The target was a cupredoxin domain-containing protein from Burkholderiales.

Its sequence was: MKSLQRRRFIQQGIACATGALFAAAGSTALAAESATYALTIHDDKFEPETLQVPAGKRVKIAITNARKSPSEFESAELSREKIVPAGLTLDLWIGPLKPGKYAFFDDFNPAVKGWIEVTAKGQ

The starting antibody Fv, with VH and VL each numbered sequentially, was: VH: QVQLVQSGAEVKKPGASVKVSCKASGFTSTGHATHWVRQAPGQRLEWMGWINPFTNNAIYDAKFQGRVTITRDTSASTAYMELSSLRSEDTAVYYCARLDEESFSLAVWGQGTLVTVSS VL: DIVMTQSPDSLAVSLGERATINCKSSQSLVLSKLVNDSLAWYQQKPGQPPKLLIYWESDRESGVPDRFSGSGSGTDFTLTISSLQAEDVAVYYCKQFFLPITFGGGTKVEIK

Predicted complex (target, then binder):
Amino acid sequence: MKSLQRRRFIQQGIACATGALFAAAGSTALAAESATYALTIHDDKFEPETLQVPAGKRVKIAITNARKSPSEFESAELSREKIVPAGLTLDLWIGPLKPGKYAFFDDFNPAVKGWIEVTAKGQ
Amino acid sequence: QVQLVQSGAEVKKPGASVKVSCKASGFTSTGHATHWVRQAPGQRLEWMGWINPFTNNAIYDAKFQGRVTITRDTSASTAYMELSSLRSEDTAVYYCARLDEESFSLAVWGQGTLVTVSS
Amino acid sequence: DIVMTQSPDSLAVSLGERATINCKSSQSLVLSKLVNDSLAWYQQKPGQPPKLLIYWESDRESGVPDRFSGSGSGTDFTLTISSLQAEDVAVYYCKQFFLPITFGGGTKVEIK
Repeated sequence: MKSLQRRRFIQQGIACATGALFAAAGSTALAAESATYALTIHDDKFEPETLQVPAGKRVKIAITNARKSPSEFESAELSREKIVPAGLTLDLWIGPLKPGKYAFFDDFNPAVKGWIEVTAKGQ
Repeated sequence: QVQLVQSGAEVKKPGASVKVSCKASGFTSTGHATHWVRQAPGQRLEWMGWINPFTNNAIYDAKFQGRVTITRDTSASTAYMELSSLRSEDTAVYYCARLDEESFSLAVWGQGTLVTVSS
Repeated sequence: DIVMTQSPDSLAVSLGERATINCKSSQSLVLSKLVNDSLAWYQQKPGQPPKLLIYWESDRESGVPDRFSGSGSGTDFTLTISSLQAEDVAVYYCKQFFLPITFGGGTKVEIK
């Protein structure tokens, strides 16, 4: 039995173990906050292009791929790399993060980019 | 873990509509996409479309565009497929299913709903 | 749309013998970022939903016996049952994962 993240990790020689390990560990991180932040991958953009999240908390991003082929949420700044098959929604946990703007992109469609904007105020 | 339970069999006349429900158990989240697939007797499986659980946008195969409507109830883990202007060729078993992240394949299927269209 | 073509339409095989089912896609199923092609095989018995057998062309789903194996790449794929058992009588379908999802026409496997 092999996961897609394990196969990609092996094939690329890149340390994508964070994707596989993160997916395996995600079940224990439920407690902090129930909020889910939705993100959709399109052929020409992420929806939204800038996702607003609170600082200092772990948050769950639900990523849905509306394209006809696989795509990816990839961010060096967040140390995350997650392939999303067409027509699937999957969960990605991030944070806690300091306030700032964190870039991500679709490595299957690299011109398509987005940002996580993290704010400390009134959250 | 995830179970998809569909509504019961239906008998319809040509020109009518049918609405099939698909309830997910084993989840409390609304965050999973539902796909719809049908199979006429002795025929191959036909993908009909899917719905984004967060935007409620549905995408349909061109063959069904204009006759199928896929929706979901945000307060329940339930998706619906409605097929209108029924014809005898629409007699089939209708399945809901979900893709699996590891296999990229439809791994969890509902039990199927037989829709019979006869005059 | 990617057309999936299976052959043969039906196959009669003696118990304990090898059954071989072929599937061809109208387009390459290769993804440049991934090692394996997204090709799955399903088993379906009367009155039941399809059951996933093989995914990523060669990986067996949990609980699938070792006698089932998948192979191929690009556009040409094969499902092999190395020693047919009575419970293997079913219709087998290949499937690709791009949208719109498309299935092969099926191969009915019977005991000779």

Every structure and effect here was computed rather than measured, by predicting each complex and comparing the interfaces.

The first variant changed F to D at position 104 of VH, in CDR-H3, and the predicted effect was strongly negative. The phenylalanine had rested against the target's P70, I83 and P85, a nonpolar patch well suited to an aromatic ring. With aspartate, the antibody could no longer be placed reliably on the target. A short, charged side chain probably covered little of that patch and was costly to remove from water. The starting design remained the baseline, the design to build on and compare against.

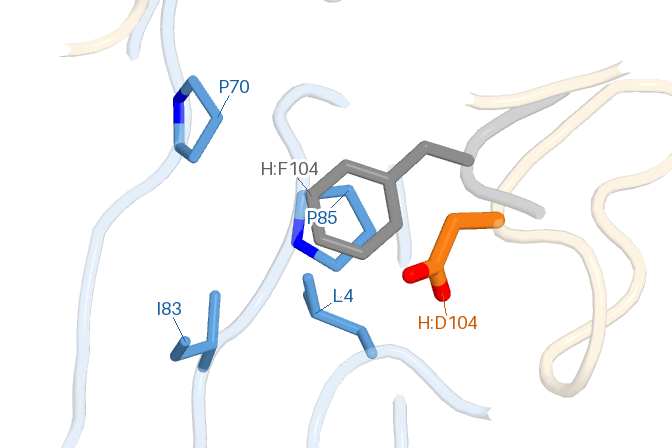
F to D at VH position 104, overlaid on the baseline pose, with the old side chain in gray, the new one in orange, and target L4, P70, I83 and P85 in blue. These views use one predicted model apiece and draw its polar contacts as dashes; the text follows the consensus of the predictions, so the two can differ.

Next came two VH replacements together, P to N at position 53 in CDR-H2 and L to R at position 99 in CDR-H3. Their predicted effect was also strongly negative. P53 had only grazed target T64 and T89, while L99 had lain against target G87 and L88. The variant gave no dependable pose. Losing proline may have loosened the loop, or arginine may have been too long and polar for the leucine's place, but the two could not be separated.

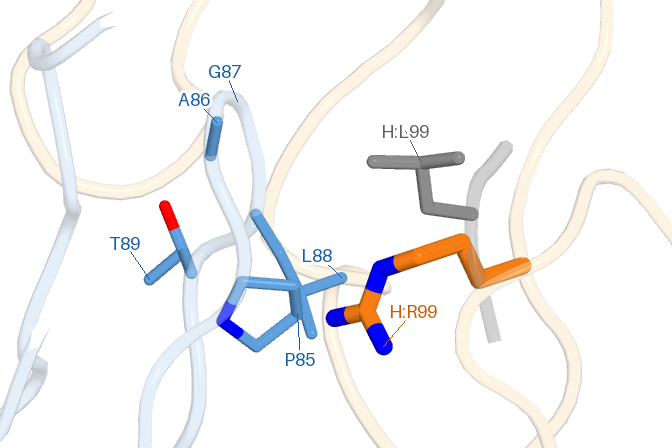
L to R at VH position 99, overlaid on the baseline pose beside target residues P85 through T89.

Changing N to S at position 52 of VH, in CDR-H2, had a large negative effect on the prediction. The asparagine had formed a hydrogen bond with target T40 and touched T64, and with serine no convincing complex emerged. Serine can form hydrogen bonds too, but it is shorter and may have been unable to reach T40.

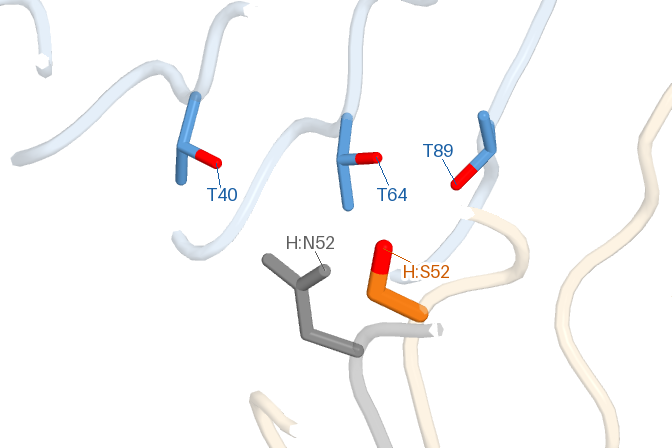
N to S at VH position 52, overlaid on the baseline pose near target T40, T64 and T89.

In the VL framework, Y to H at position 55 likewise came out strongly negative in the prediction. The tyrosine had made no consistent contact with the target, yet the variant's placement became uncertain. The contacts did not explain this result.

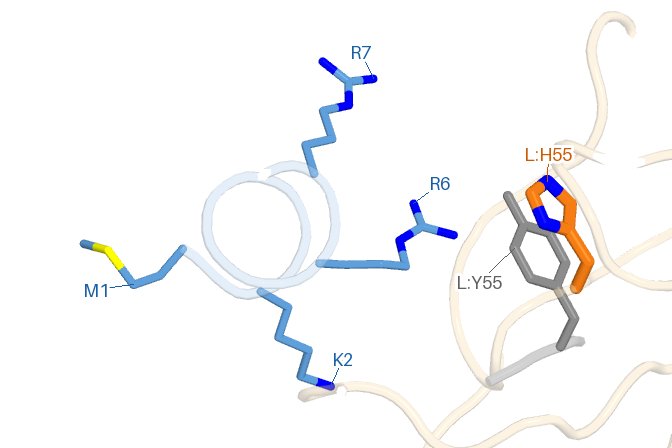
Y to H at VL position 55, with target M1, K2, R6 and R7.

The next variant paired H to Q at position 32 of VH, in CDR-H1, with F to Y at position 98 of VL, in CDR-L3. The predicted effect was positive. The histidine had brushed target T89, whereas the glutamine had no lasting contact at this stage. The tyrosine lay against target S69 and P70, just as the phenylalanine had, keeping the ring and adding a hydroxyl that might suit this partly polar spot. No new contact accounted for the gain, and neither replacement could take the credit alone. Both entered the baseline.

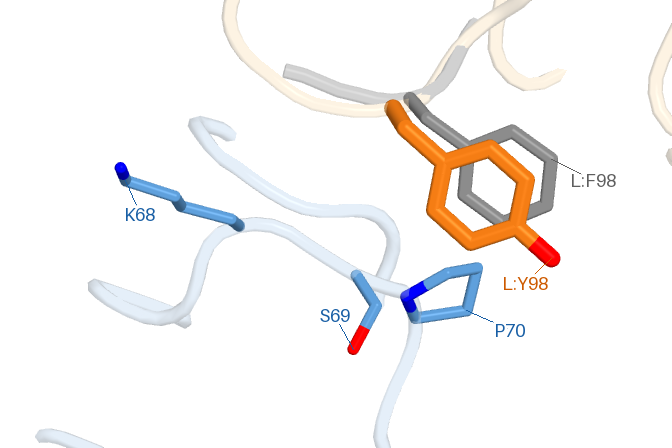
F to Y at VL position 98, with target K68, S69 and P70.

For S to F at position 29 of VH, in CDR-H1, the predicted effect was negative. Neither residue engaged the target steadily, although VH P53 now settled against target T89. The bulky ring may have disturbed the neighboring loops, but the contacts offered no clear cause. The serine stayed.

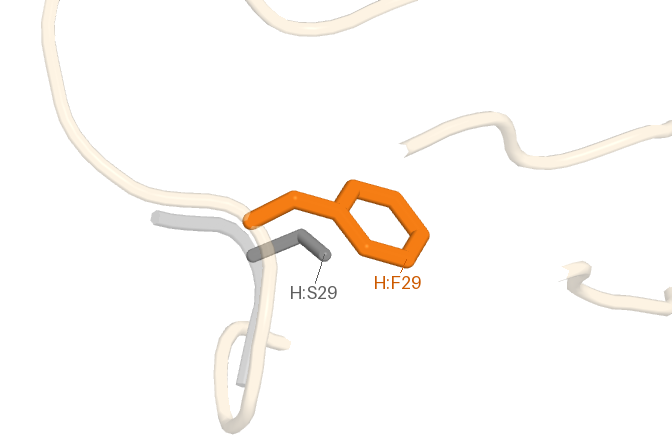
S to F at VH position 29, with no target residue near enough to be drawn.

A strongly negative predicted effect followed the replacement of K to S at position 33 of VL, in CDR-L1. The lysine had leaned on target D107 and F108 and formed a salt bridge with D107. Serine offered neither the charge nor the reach, which plausibly explained why the variant had no trustworthy pose.

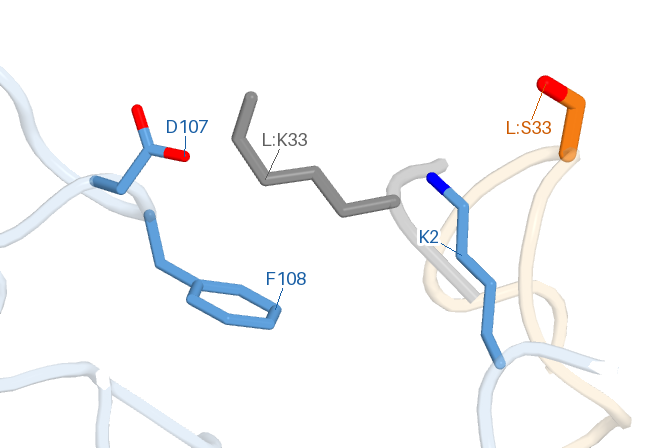
K to S at VL position 33, overlaid on the baseline pose near target K2, D107 and F108.

In the same loop, V to G at position 35 of VL had a positive predicted effect. The valine had no regular partner on the target, and the glycine made only glancing contact with target K2. That seemed too little to explain the gain. Glycine allows backbone shapes that valine resists, so the loop may have settled more comfortably. This replacement joined the baseline.

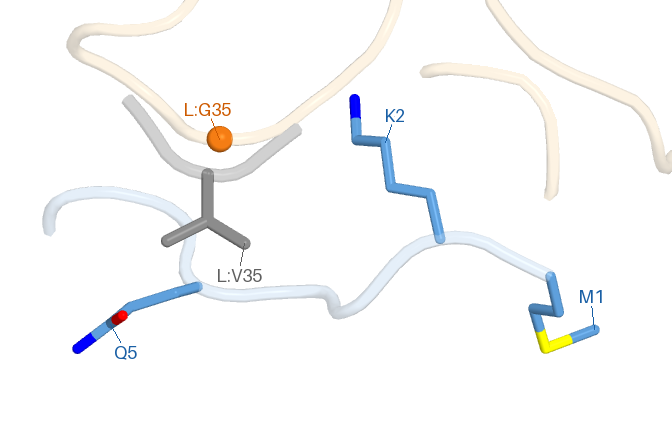
V to G at VL position 35, with target M1, K2 and Q5.

With P to G at position 100 of VL, in CDR-L3, the predicted effect was large and negative. The proline had not been in steady contact with the target, but without it the complex could not be modelled with confidence. Its role may have been indirect, with the rigid ring holding neighboring VL L99 in position for its backbone hydrogen bond to target K68.

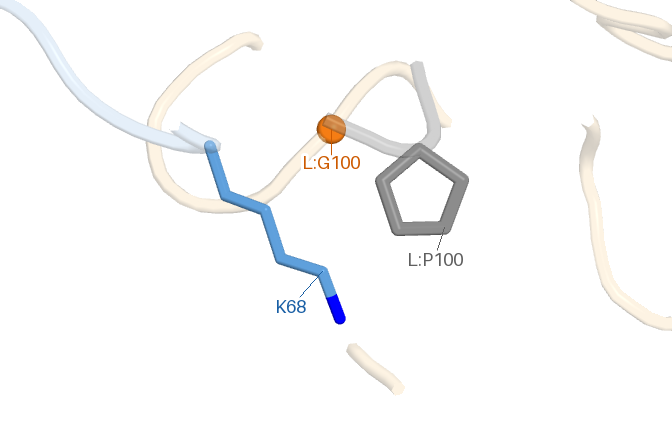
P to G at VL position 100, overlaid on the baseline pose near target K68.

Back in CDR-H2, N to L at position 52 of VH gave a negative predicted effect. Leucine kept the contact with target T64 but lost the hydrogen bond to T40. Nearby, VH P53 came to rest on target T64 and T89, while VH F54 lost touch with T89. Leucine is close to asparagine in size but nonpolar, and serine had been polar but short. Together they suggested that this position needed both reach and a hydrogen-bonding group.

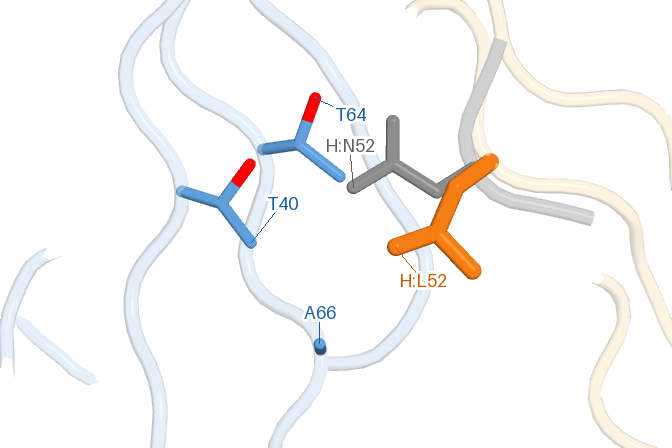
N to L at VH position 52, with target T40, T64 and A66.

Another variant combined F to L at position 104 of VH with L to W at position 31 of VL, in CDR-L1. The pair's predicted effect was negative. VH L104 kept target P85 and picked up L90, but gave up P70 and I83. VL W31 kept target P70 and traded F108 for P85. Elsewhere, VH L99 came away from target G87, and VH E101 lost its salt bridge with target K82 and sat near the like-charged D91. Exchanging attraction for repulsion probably hurt, though neither replacement could be blamed individually. Neither was kept.

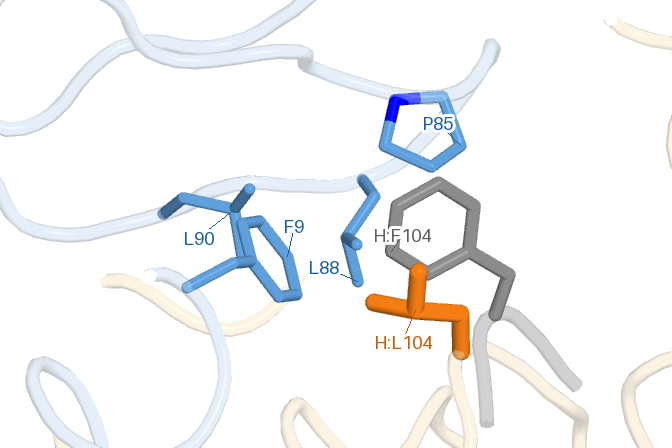
F to L at VH position 104, with the baseline antibody overlaid on the new pose near target F9, P85, L88 and L90.

The predicted effect of L to Q at position 99 of VH was strongly negative. Glutamine stayed against target L88 and made a hydrogen bond to its backbone, but lost the leucine's contact with G87. VH F104 left target P70 and gained L88, VL F97 reached target P85, and VL K33 added a salt bridge with target E72. Those new contacts did not make a better design. A close nonpolar fit at G87 and L88 may have mattered more, a reading consistent with the earlier variant carrying arginine here.

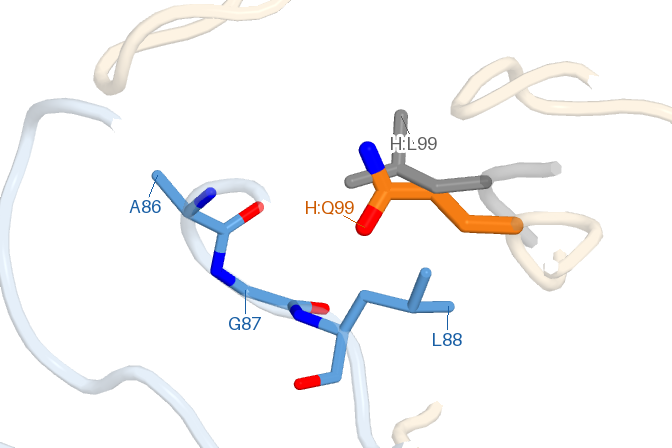
L to Q at VH position 99, with target A86, G87 and L88.

Changing F to Q at position 104 of VH had a negative effect on the prediction. The pose shifted, and glutamine lay against target P85, L88 and L90, away from P70 and I83. VH E101 again came close to the like charge of target D91. The resemblance to the leucine variant suggested that an aromatic ring helped hold CDR-H3 over P70 and I83.

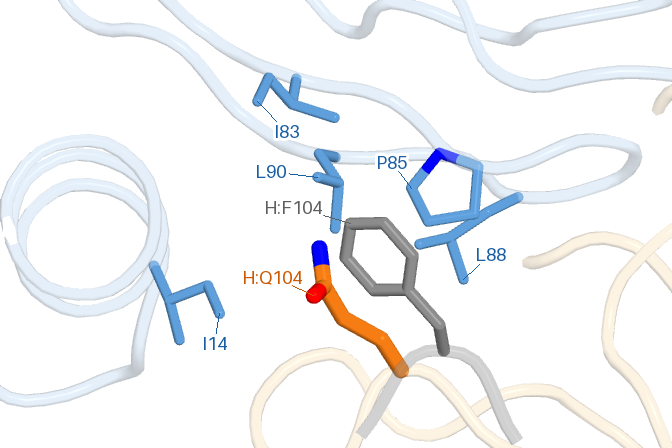
F to Q at VH position 104, with the baseline antibody overlaid on the new pose near target I14, I83, P85, L88 and L90.

Then came F to W at position 104 of VH, and its predicted effect was positive. Tryptophan preserved the contacts with target P70, I83 and P85 and also reached I10, in a target helix. Its larger ring system apparently extended the nonpolar contact without surrendering the original patch. The replacement was kept.

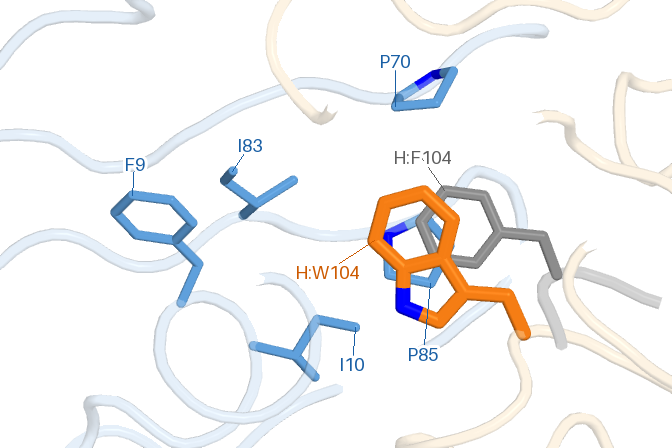
F to W at VH position 104, with target F9, I10, P70, I83 and P85.

That variant was the best overall. In VH it carried H to Q at position 32 and F to W at position 104, and in VL it carried V to G at position 35 and F to Y at position 98. Relative to the start, their combined predicted effect was strongly positive, and the interface was modelled with confidence.

The final design was: VH: QVQLVQSGAEVKKPGASVKVSCKASGFTSTGQATHWVRQAPGQRLEWMGWINPFTNNAIYDAKFQGRVTITRDTSASTAYMELSSLRSEDTAVYYCARLDEESWSLAVWGQGTLVTVSS VL: DIVMTQSPDSLAVSLGERATINCKSSQSLVLSKLGNDSLAWYQQKPGQPPKLLIYWESDRESGVPDRFSGSGSGTDFTLTISSLQAEDVAVYYCKQFYLPITFGGGTKVEIK

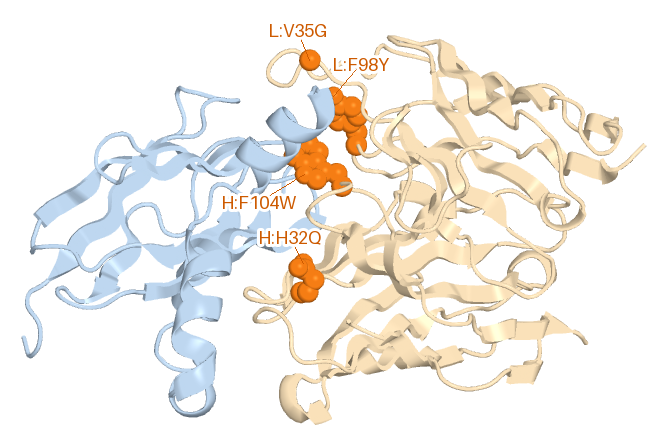
The whole final complex, with the target in pale blue, the antibody in pale orange, and side chains that differed from the start as orange spheres.

In the final model, VH Q32 formed a hydrogen bond to the backbone of target T89. The target's helical N-terminal region also took part, with R7 meeting VH E102 and VL Y55, and K2 forming a salt bridge with VL E57. Several contacts were present at both start and finish without being tested, including VH H35 and W50 at target G87, VH F54 on the target's strands, and VL L99 at target K68.

So what did this target want from a binder? The predictions favored a large aromatic residue at VH 104 over target P70, I83 and P85, with tryptophan the best of those tried. They favored a nonpolar leucine at VH 99 against target G87 and L88, an asparagine at VH 52 bonding to target T40, and a long, positively charged side chain at VL 33 beside target D107. They also preferred glycine at VL 35, tyrosine at VL 55, proline at VL 100, and VH Q32 with VL Y98 as a pair. They argued against smaller or polar residues at VH 104, a polar residue at VH 99, a bulky ring at VH 29, giving up the bonds to target T40 or D107, and any shift that brought VH E101 close to target D91.